Mutations in a minibinder against a Brevibacillus HNH endonuclease motif protein

An arginine in a proline-rich loop was the most distinctive residue of the site on the target, an HNH endonuclease signature motif containing protein from Brevibacillus. All structures and binding effects described here were predicted by computation, and none was measured in a laboratory.

Target sequence (possibly one domain of the protein): MLNKKAVVYPAYEDEDSDLVMFEPDRADLPWVPANQREPRDPDVRDNFVNWYENEYGRPSFSWSNVDIHHIIPLAYRGDNGNDNLIPLPKNFHRKEVTPWWASYGKYVPSGDDY

Starting binder, 77 residues: MKKIYFYDLSDEEILELFQSGKINFEDLLDALMEKNEIHSDEALKKLIEFLKKNIEDKELIDLAVKYFELMKKVRNQ

Backbone model:
């Protein structure tokens, strides 16, 4: 799946669990206003870490090296469920994943960039 | 009951959640954008200046600028 800048979805597989982040099944993910989103939960990271270690044991990576990412962002009607969360290396999250979603919305210059 | 969260927090409190590692950078950007209702260039400028005062990493600031500009357009369509 490509975003509006023709960048391929940055899929990821966590090797220490059976968690995966593949392109969404939906072809169209609607952006929604804040009042239609599941509220952000500041405890989601700690709750996910506890759940993860209960399900899979202690991972080979350090938690300080990962971001806990919503596979479908809350802005696109994602939720805080553990099945919508995945530990991503911080650089991958910040350099590949976040920019991908920032360009998933609407404003892409018409195909002049190719 | 688990309604929250960031509507009750100041921008500084949300930033502290990021700096302490409780939320990631994308969460920080989304939370600040939601709370501050970024609809205008003035609101965006104030938010960017807030981040510049508190985040030294220029690559993160550049990402924030790009992120907010794109999301402002999505919100206004």
């Amino acid at each position: 799946m490509l975003n509006k800048k023709a960048v391929v979805y940055p899929a990821y597989e966590d090797e220490d669990s059976d968690l995966v982040m593949f392109e969404p099944d939906r072809a169209d993910l609607p952006w929604v206003p804040a009042n239609q989103r599941e509220p952000r939960d500041p405890d989601v990271r700690d709750n996910f870490v506890n759940w993860y270690e209960n399900e899979y044991g202690r991972p080979s990576f350090s938690w300080s090296n990962v971001d806990i990412h919503h596979i479908i962002p809350l802005a696109y009607r994602g939720d805080n469920g553990n099945d919508n969360l995945i530990p991503l290396p911080k650089n991958f999250h910040r350099k590949e994943v976040t920019p991908w979603w920032a360009s998933y919305g609407k404003y892409v210059p018409s195909g002049d960039d190719y | 009951m688990k309604k929250i969260y960031f509507y009750d927090l100041s921008d500084e409190e949300i930033l502290e959640l990021f700096q302490s590692g409780k939320i990631n950078f994308e969460d920080l950007l989304d939370a600040l954008m939601e709370k501050n209702e970024i609809h205008s260039d003035e609101a965006l400028k104030k938010l960017i200046e807030f981040l510049k005062k508190n985040i030294e990493d220029k690559e993160l600031i550049d990402l924030a600028v790009k992120y907010f500009e794109l999301m402002k357009k999505v919100r206004n369509q």

That arginine, target Arg40, formed salt bridges with binder Asp27, Asp30 and Glu34 in helix 2. The binder's N-terminal loop lay against target Pro39 to Pro42, and its helix 4 met the target helix bearing Arg94, Thr98 and Ala102. Each mutant was made from and compared with the best design so far, called the template.

1. I4F, in the binder's N-terminal loop, was predicted to stabilize the complex greatly. Ile4 had only grazed target Pro42, whereas Phe4 packed against target Arg40 and Pro42 and made a backbone-to-backbone hydrogen bond with Arg40. The pose shifted, bringing binder Met1 and Lys3 onto the same target loop and breaking the salt bridge from binder Lys22 to target Asp46. The flat ring probably seated the two loops more closely. This mutant became the template.

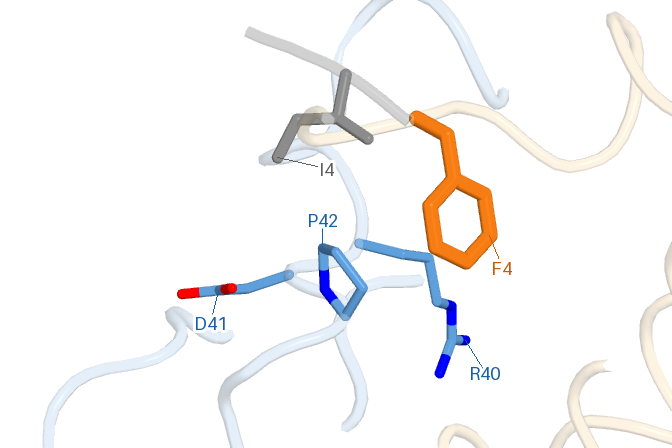
I4F near target Arg40, Asp41 and Pro42, with the old side chain in gray, the new one in orange and target residues in blue. The close-ups each come from a single predicted structure, whose polar contacts are dashed; the discussion ignores those that don't recur across predictions.

2. E37G, in a binder loop, and M71R, in helix 4, were together predicted to be advantageous. Glu37 had lacked a stable contact, and Gly37 just brushed target Pro109, Ser110 and Gly111. Arg71 packed against target Ala102, as methionine had. Binder Tyr7 and Met33 gained contacts with target Tyr114 and Pro109, respectively. Glycine may have let the target's tail approach, but neither mutation could be credited alone. Both were carried forward.

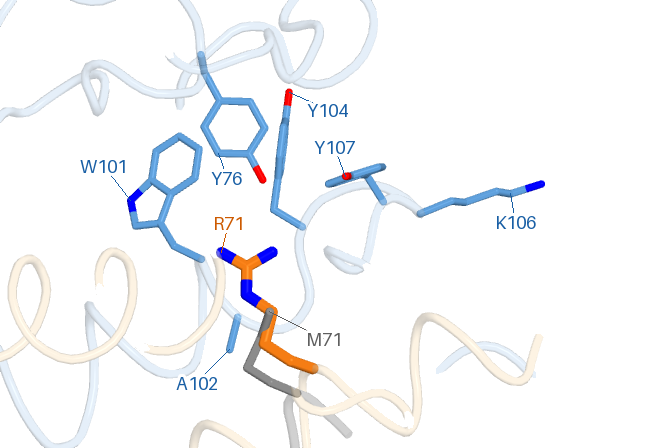
M71R with target Trp101, Ala102 and Tyr107.

3. With R71Y, the design was expected to be a weaker binder. Tyrosine kept the helix 4 contact with target Ala102, added packing against target Pro109 and hydrogen-bonded to the backbone of target Tyr107. Binder Ile38, however, left target Val108. The added contacts did not explain the decline, and Arg71 stayed.

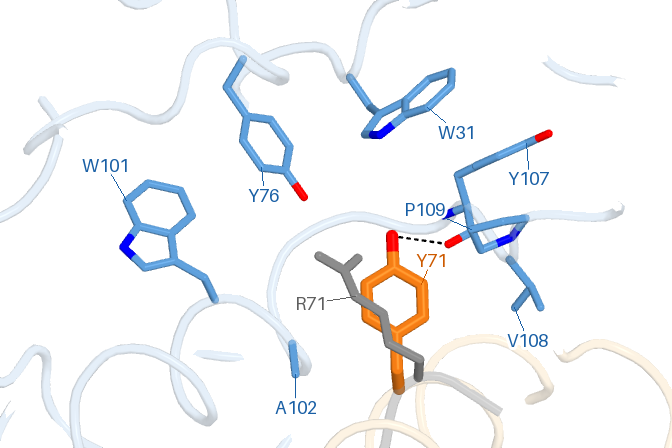
R71Y with target Ala102, Tyr107 and Pro109.

4. L63A, also in helix 4, was predicted to be harmful. Leu63 had packed against target Lys95, which alanine did not reach. The salt bridge from binder Glu59 to that lysine disappeared too, suggesting that leucine had helped position its long side chain. The template was unchanged.

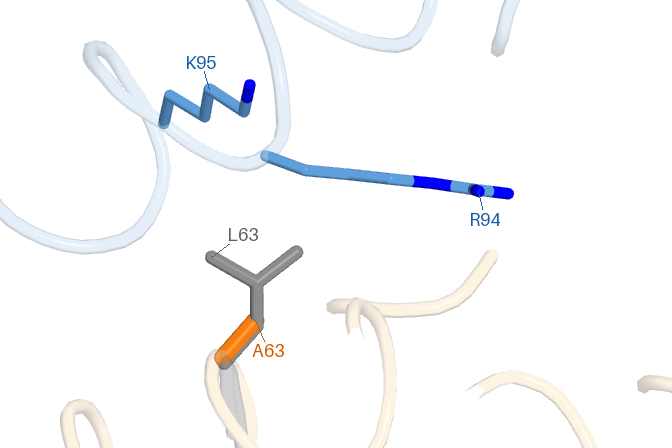
L63A beside target Arg94 and Lys95.

5. The pair M33E and R75Q, in helices 2 and 4, was predicted to destabilize the complex. Met33 had rested on target Pro109 and Arg75 on target Val108, and neither replacement held a contact. Binder Asp30 gained salt bridges to target Arg37 and Arg40, which apparently did not offset the lost nonpolar packing. The share of each mutation was unknown, and both were dropped.

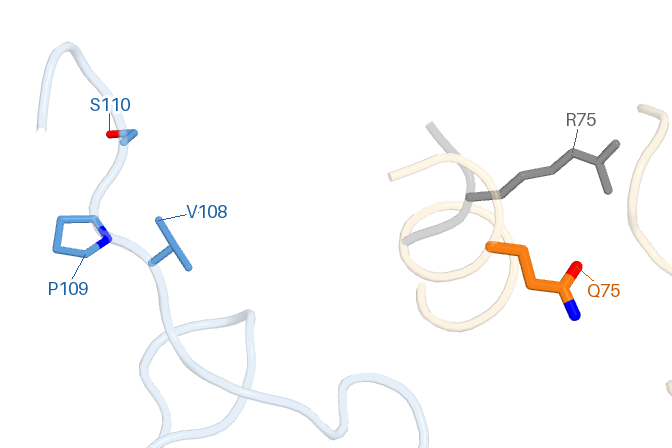
R75Q beside target Val108, Pro109 and Ser110.

6. N24S, in the loop before helix 2, was predicted to be severely damaging. Asn24 had packed against target Asp67 and His93 and hydrogen-bonded to the backbone of target Ile68, in a strand. Serine kept only the Asp67 contact, probably being too short to reach the strand backbone. The pose shifted, and binder Met1 and Lys3 lost their hold on the target. Asn24 was retained.

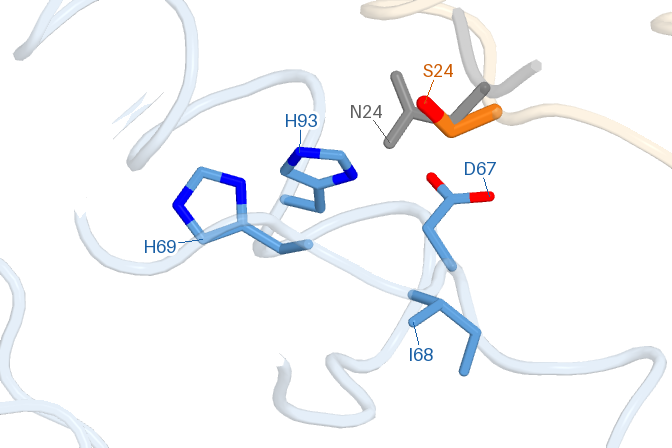
N24S with target Asp67, Ile68 and His93.

7. Combining Y5F in the N-terminal loop with E34W in helix 2 was expected to give a much weaker binder. Tyr5 had packed against target Ala34 and Pro39 and hydrogen-bonded to the backbone of target Arg37. Phenylalanine, lacking the hydroxyl, kept only Pro39. Trp34 exchanged the glutamate's salt bridge to Arg37 for packing against target Trp31 and Tyr107 and a backbone hydrogen bond with target Gly111. Either lost link to Arg37 could have mattered, and neither mutation was kept.

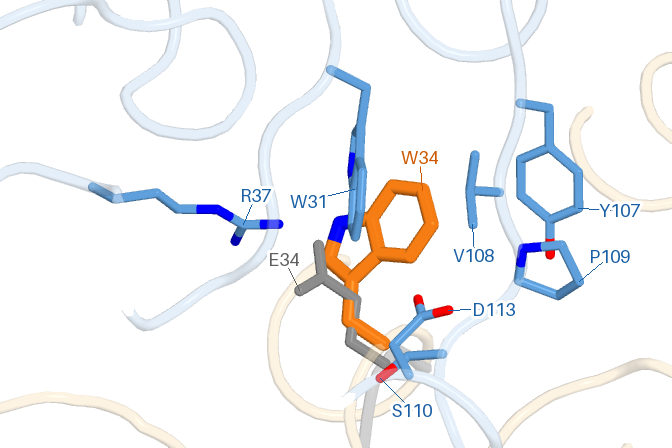
E34W with target Trp31, Arg37 and Tyr107.

8. E34N alone was predicted to destabilize the complex strongly. Asparagine still touched target Pro109, but its shorter, neutral side chain made no salt bridge with target Arg37. Binder Asp30 took up that arginine without rescuing the design, so the geometry of the pairing seemed to matter as well as the charge. Glu34 remained.

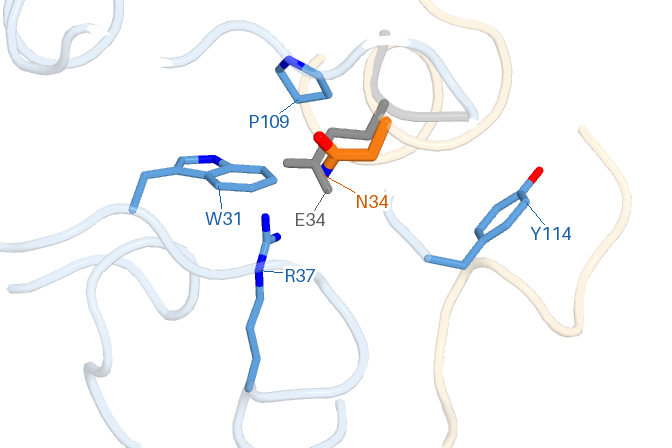
E34N between target Arg37 and Pro109.

9. Y5I with N24Y, both in binder loops, was predicted to be very harmful. No reliable pose emerged, so new contacts could not be assigned. The mutant replaced the side chains that had hydrogen-bonded to the backbone of target Arg37 and Ile68. Isoleucine cannot make such a bond, and tyrosine may have been too bulky beside the strand. The template stood.

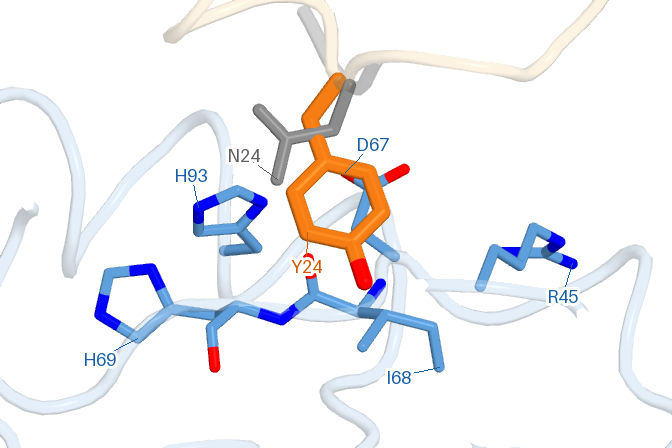
N24Y, laid onto the template's pose, with target Asp67, Ile68 and His93.

10. A large loss of affinity was predicted for Y5T. Threonine made no lasting contact, giving up the packing against target Ala34 and Pro39 and the bond to the backbone of target Arg37. Binder Tyr7 also left target Asn35. A hydroxyl apparently was of little use without the ring that carried it to the target, and Tyr5 was kept.

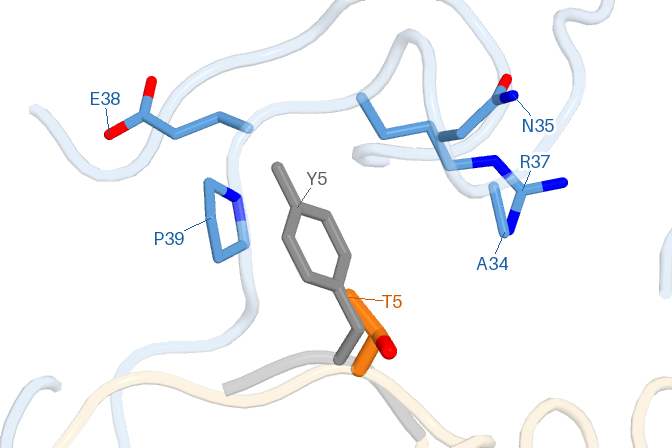
Y5T with target Ala34, Arg37 and Pro39.

11. E59K and R71E, two charge reversals in helix 4, were jointly predicted to be highly damaging. The mutant could not be placed on the target with confidence. In the template, Glu59 had formed a salt bridge with target Lys95, and Arg71 had packed against target Ala102. Repulsion between the two lysines was plausible, but the effects of the mutations were not separated. Both were discarded.

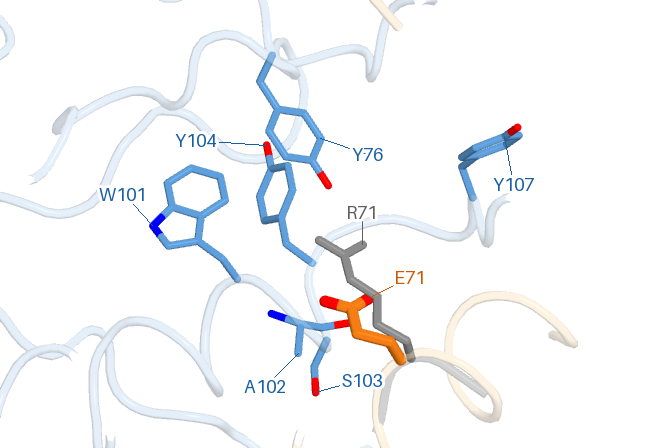
R71E, laid onto the template's pose, with target Trp101, Ala102 and Tyr107.

12. The E34D mutant was expected to be a far weaker binder. Aspartate preserved the salt bridge to target Arg37 but lost the packing against target Pro109, and binder Lys35 left target Tyr114. Together with E34N, this suggested that the position needed both the charge and the length of glutamate, which stayed in the template.

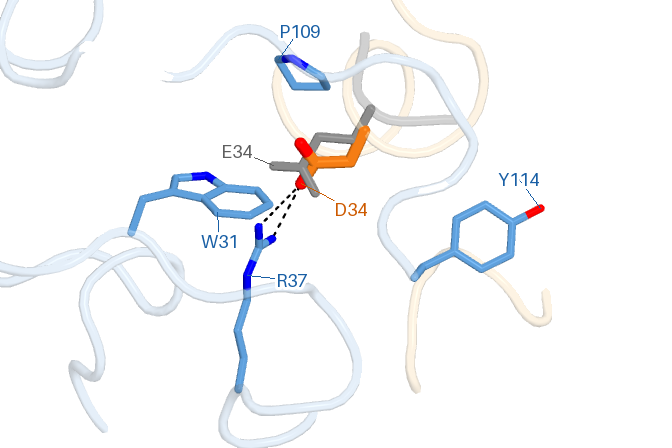
E34D between target Arg37 and Pro109.

13. F4M was predicted to destabilize the complex markedly. Methionine still touched target Pro42 but lost both the packing and the backbone hydrogen bond with target Arg40. The pose shifted, and binder Lys3 came away from target Pro39 and Asp41. As with the original isoleucine, a hydrophobic side chain without a ring seemed unable to hold the loops together. Phe4 was retained.

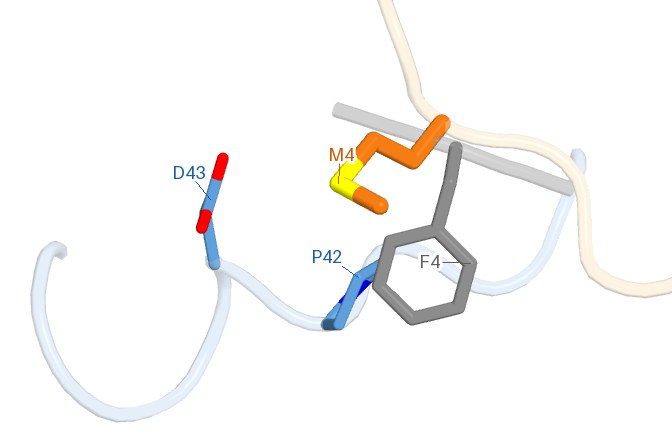
F4M beside target Pro42 and Asp43, with the old binder laid onto the new pose.

14. N24L together with E34Y was predicted to be very damaging. Leu24 packed against target Asp67 and His93 but could not hydrogen-bond to the backbone of target Ile68. Tyr34 hydrogen-bonded to target Trp31 and packed against it and target Tyr107, Pro109 and Tyr114, without the salt bridge to target Arg37. The broader packing apparently did not replace the lost polar links, though neither mutation was isolated. The pair was not adopted.

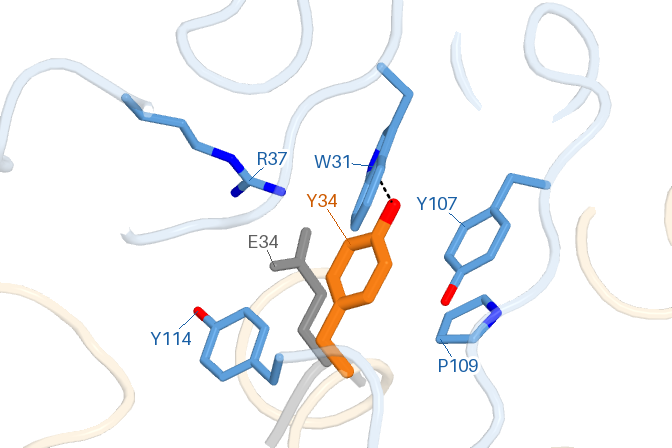
E34Y with target Trp31, Arg37, Tyr107, Pro109 and Tyr114.

15. K66Y, in helix 4, was predicted to be tolerated, with little change either way. Lys66 had made only glancing contact with target Lys95. Tyrosine packed against target Pro99, while binder Ile38 lost target Val108, and these changes may have cancelled. The template kept Lys66.

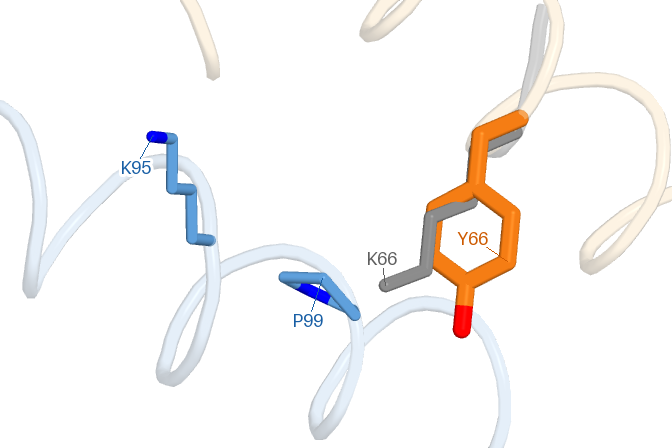
K66Y near target Lys95 and Pro99.

16. Y7W, in the N-terminal loop, was predicted to be harmless but no improvement. Tryptophan kept the packing against target Ala34 and Asn35 and lost that against target Tyr114. Nearby, binder Phe6 moved from target Arg40 to Ala34. Either aromatic side chain seemed to suit the position, and Tyr7 stayed.

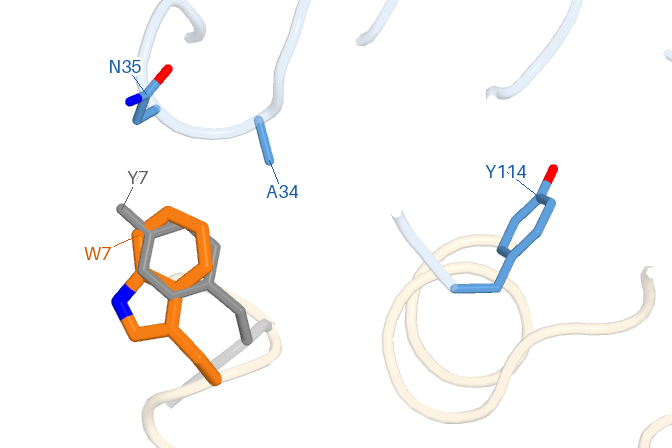
Y7W with target Ala34, Asn35 and Tyr114.

17. D30E, in helix 2, was predicted to be helpful. Asp30 had no persistent contact in the template, whereas Glu30 formed a salt bridge with target Arg40. Binder Val74 also gained packing against target Gly105. Aspartate had reached Arg40 in the starting design and some weaker mutants, so the extra methylene probably allowed the bridge while preserving the template's pose. This mutant became the template.

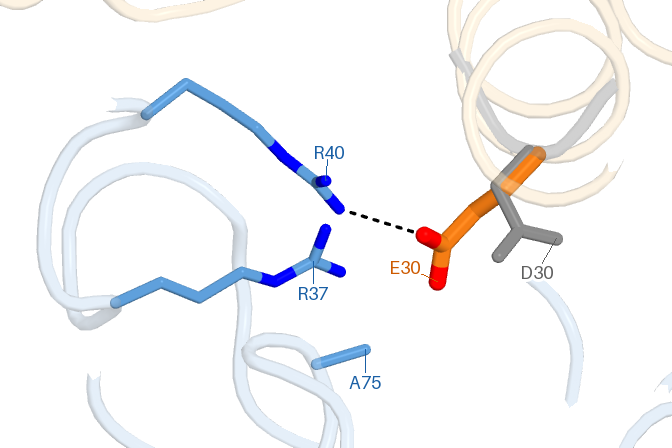
D30E with target Arg37, Arg40 and Ala75.

The best design overall carried I4F, D30E, E37G and M71R. It was expected to be a much stronger binder than the starting design, and its interface was predicted with confidence.

Final binder sequence: MKKFYFYDLSDEEILELFQSGKINFEDLLEALMEKNGIHSDEALKKLIEFLKKNIEDKELIDLAVKYFELRKKVRNQ

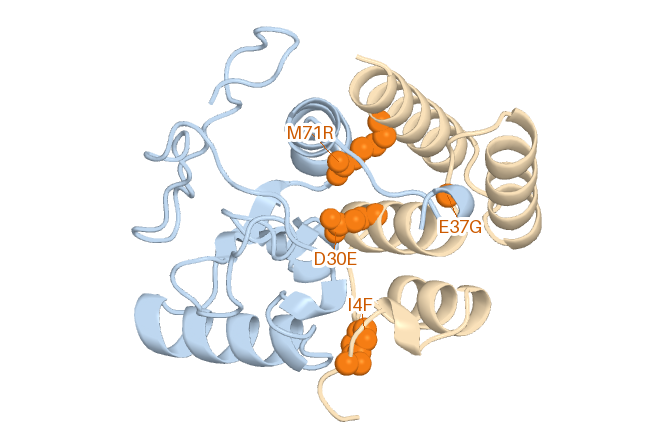
The final complex, with the target in pale blue, the binder in pale orange and side chains that differ from the start as orange spheres.

The predictions favored a binder that held the target loop from Arg37 to Pro42 with both aromatic and acidic side chains. Binder Phe4 lay against target Arg40 and Pro42, and binder Tyr5 covered target Pro39 while bonding to the backbone of Arg37. In helix 2, glutamate was preferred to aspartate at position 30, facing Arg40 alongside binder Asp27, and at position 34, facing Arg37.

Elsewhere, the models favored asparagine at binder position 24, bonded to the backbone of target Ile68, and leucine over alanine at position 63, near the salt bridge from binder Glu59 to target Lys95. Binder Glu26 hydrogen-bonded to target His69, His93 and Thr98 but was never varied. Gly37 and Arg71 of the binder helped as a pair, while positions 7 and 66 accepted a new aromatic side chain without gain.

The predictions argued against removing the ring at binder position 4 or 5, shortening the side chain at 24, 34 or 63, and the paired charge reversals in helix 4. Added aromatic packing at 34 or 71 accompanied no predicted gain, so the reach and placement of each side chain appeared to matter more than the breadth of contact.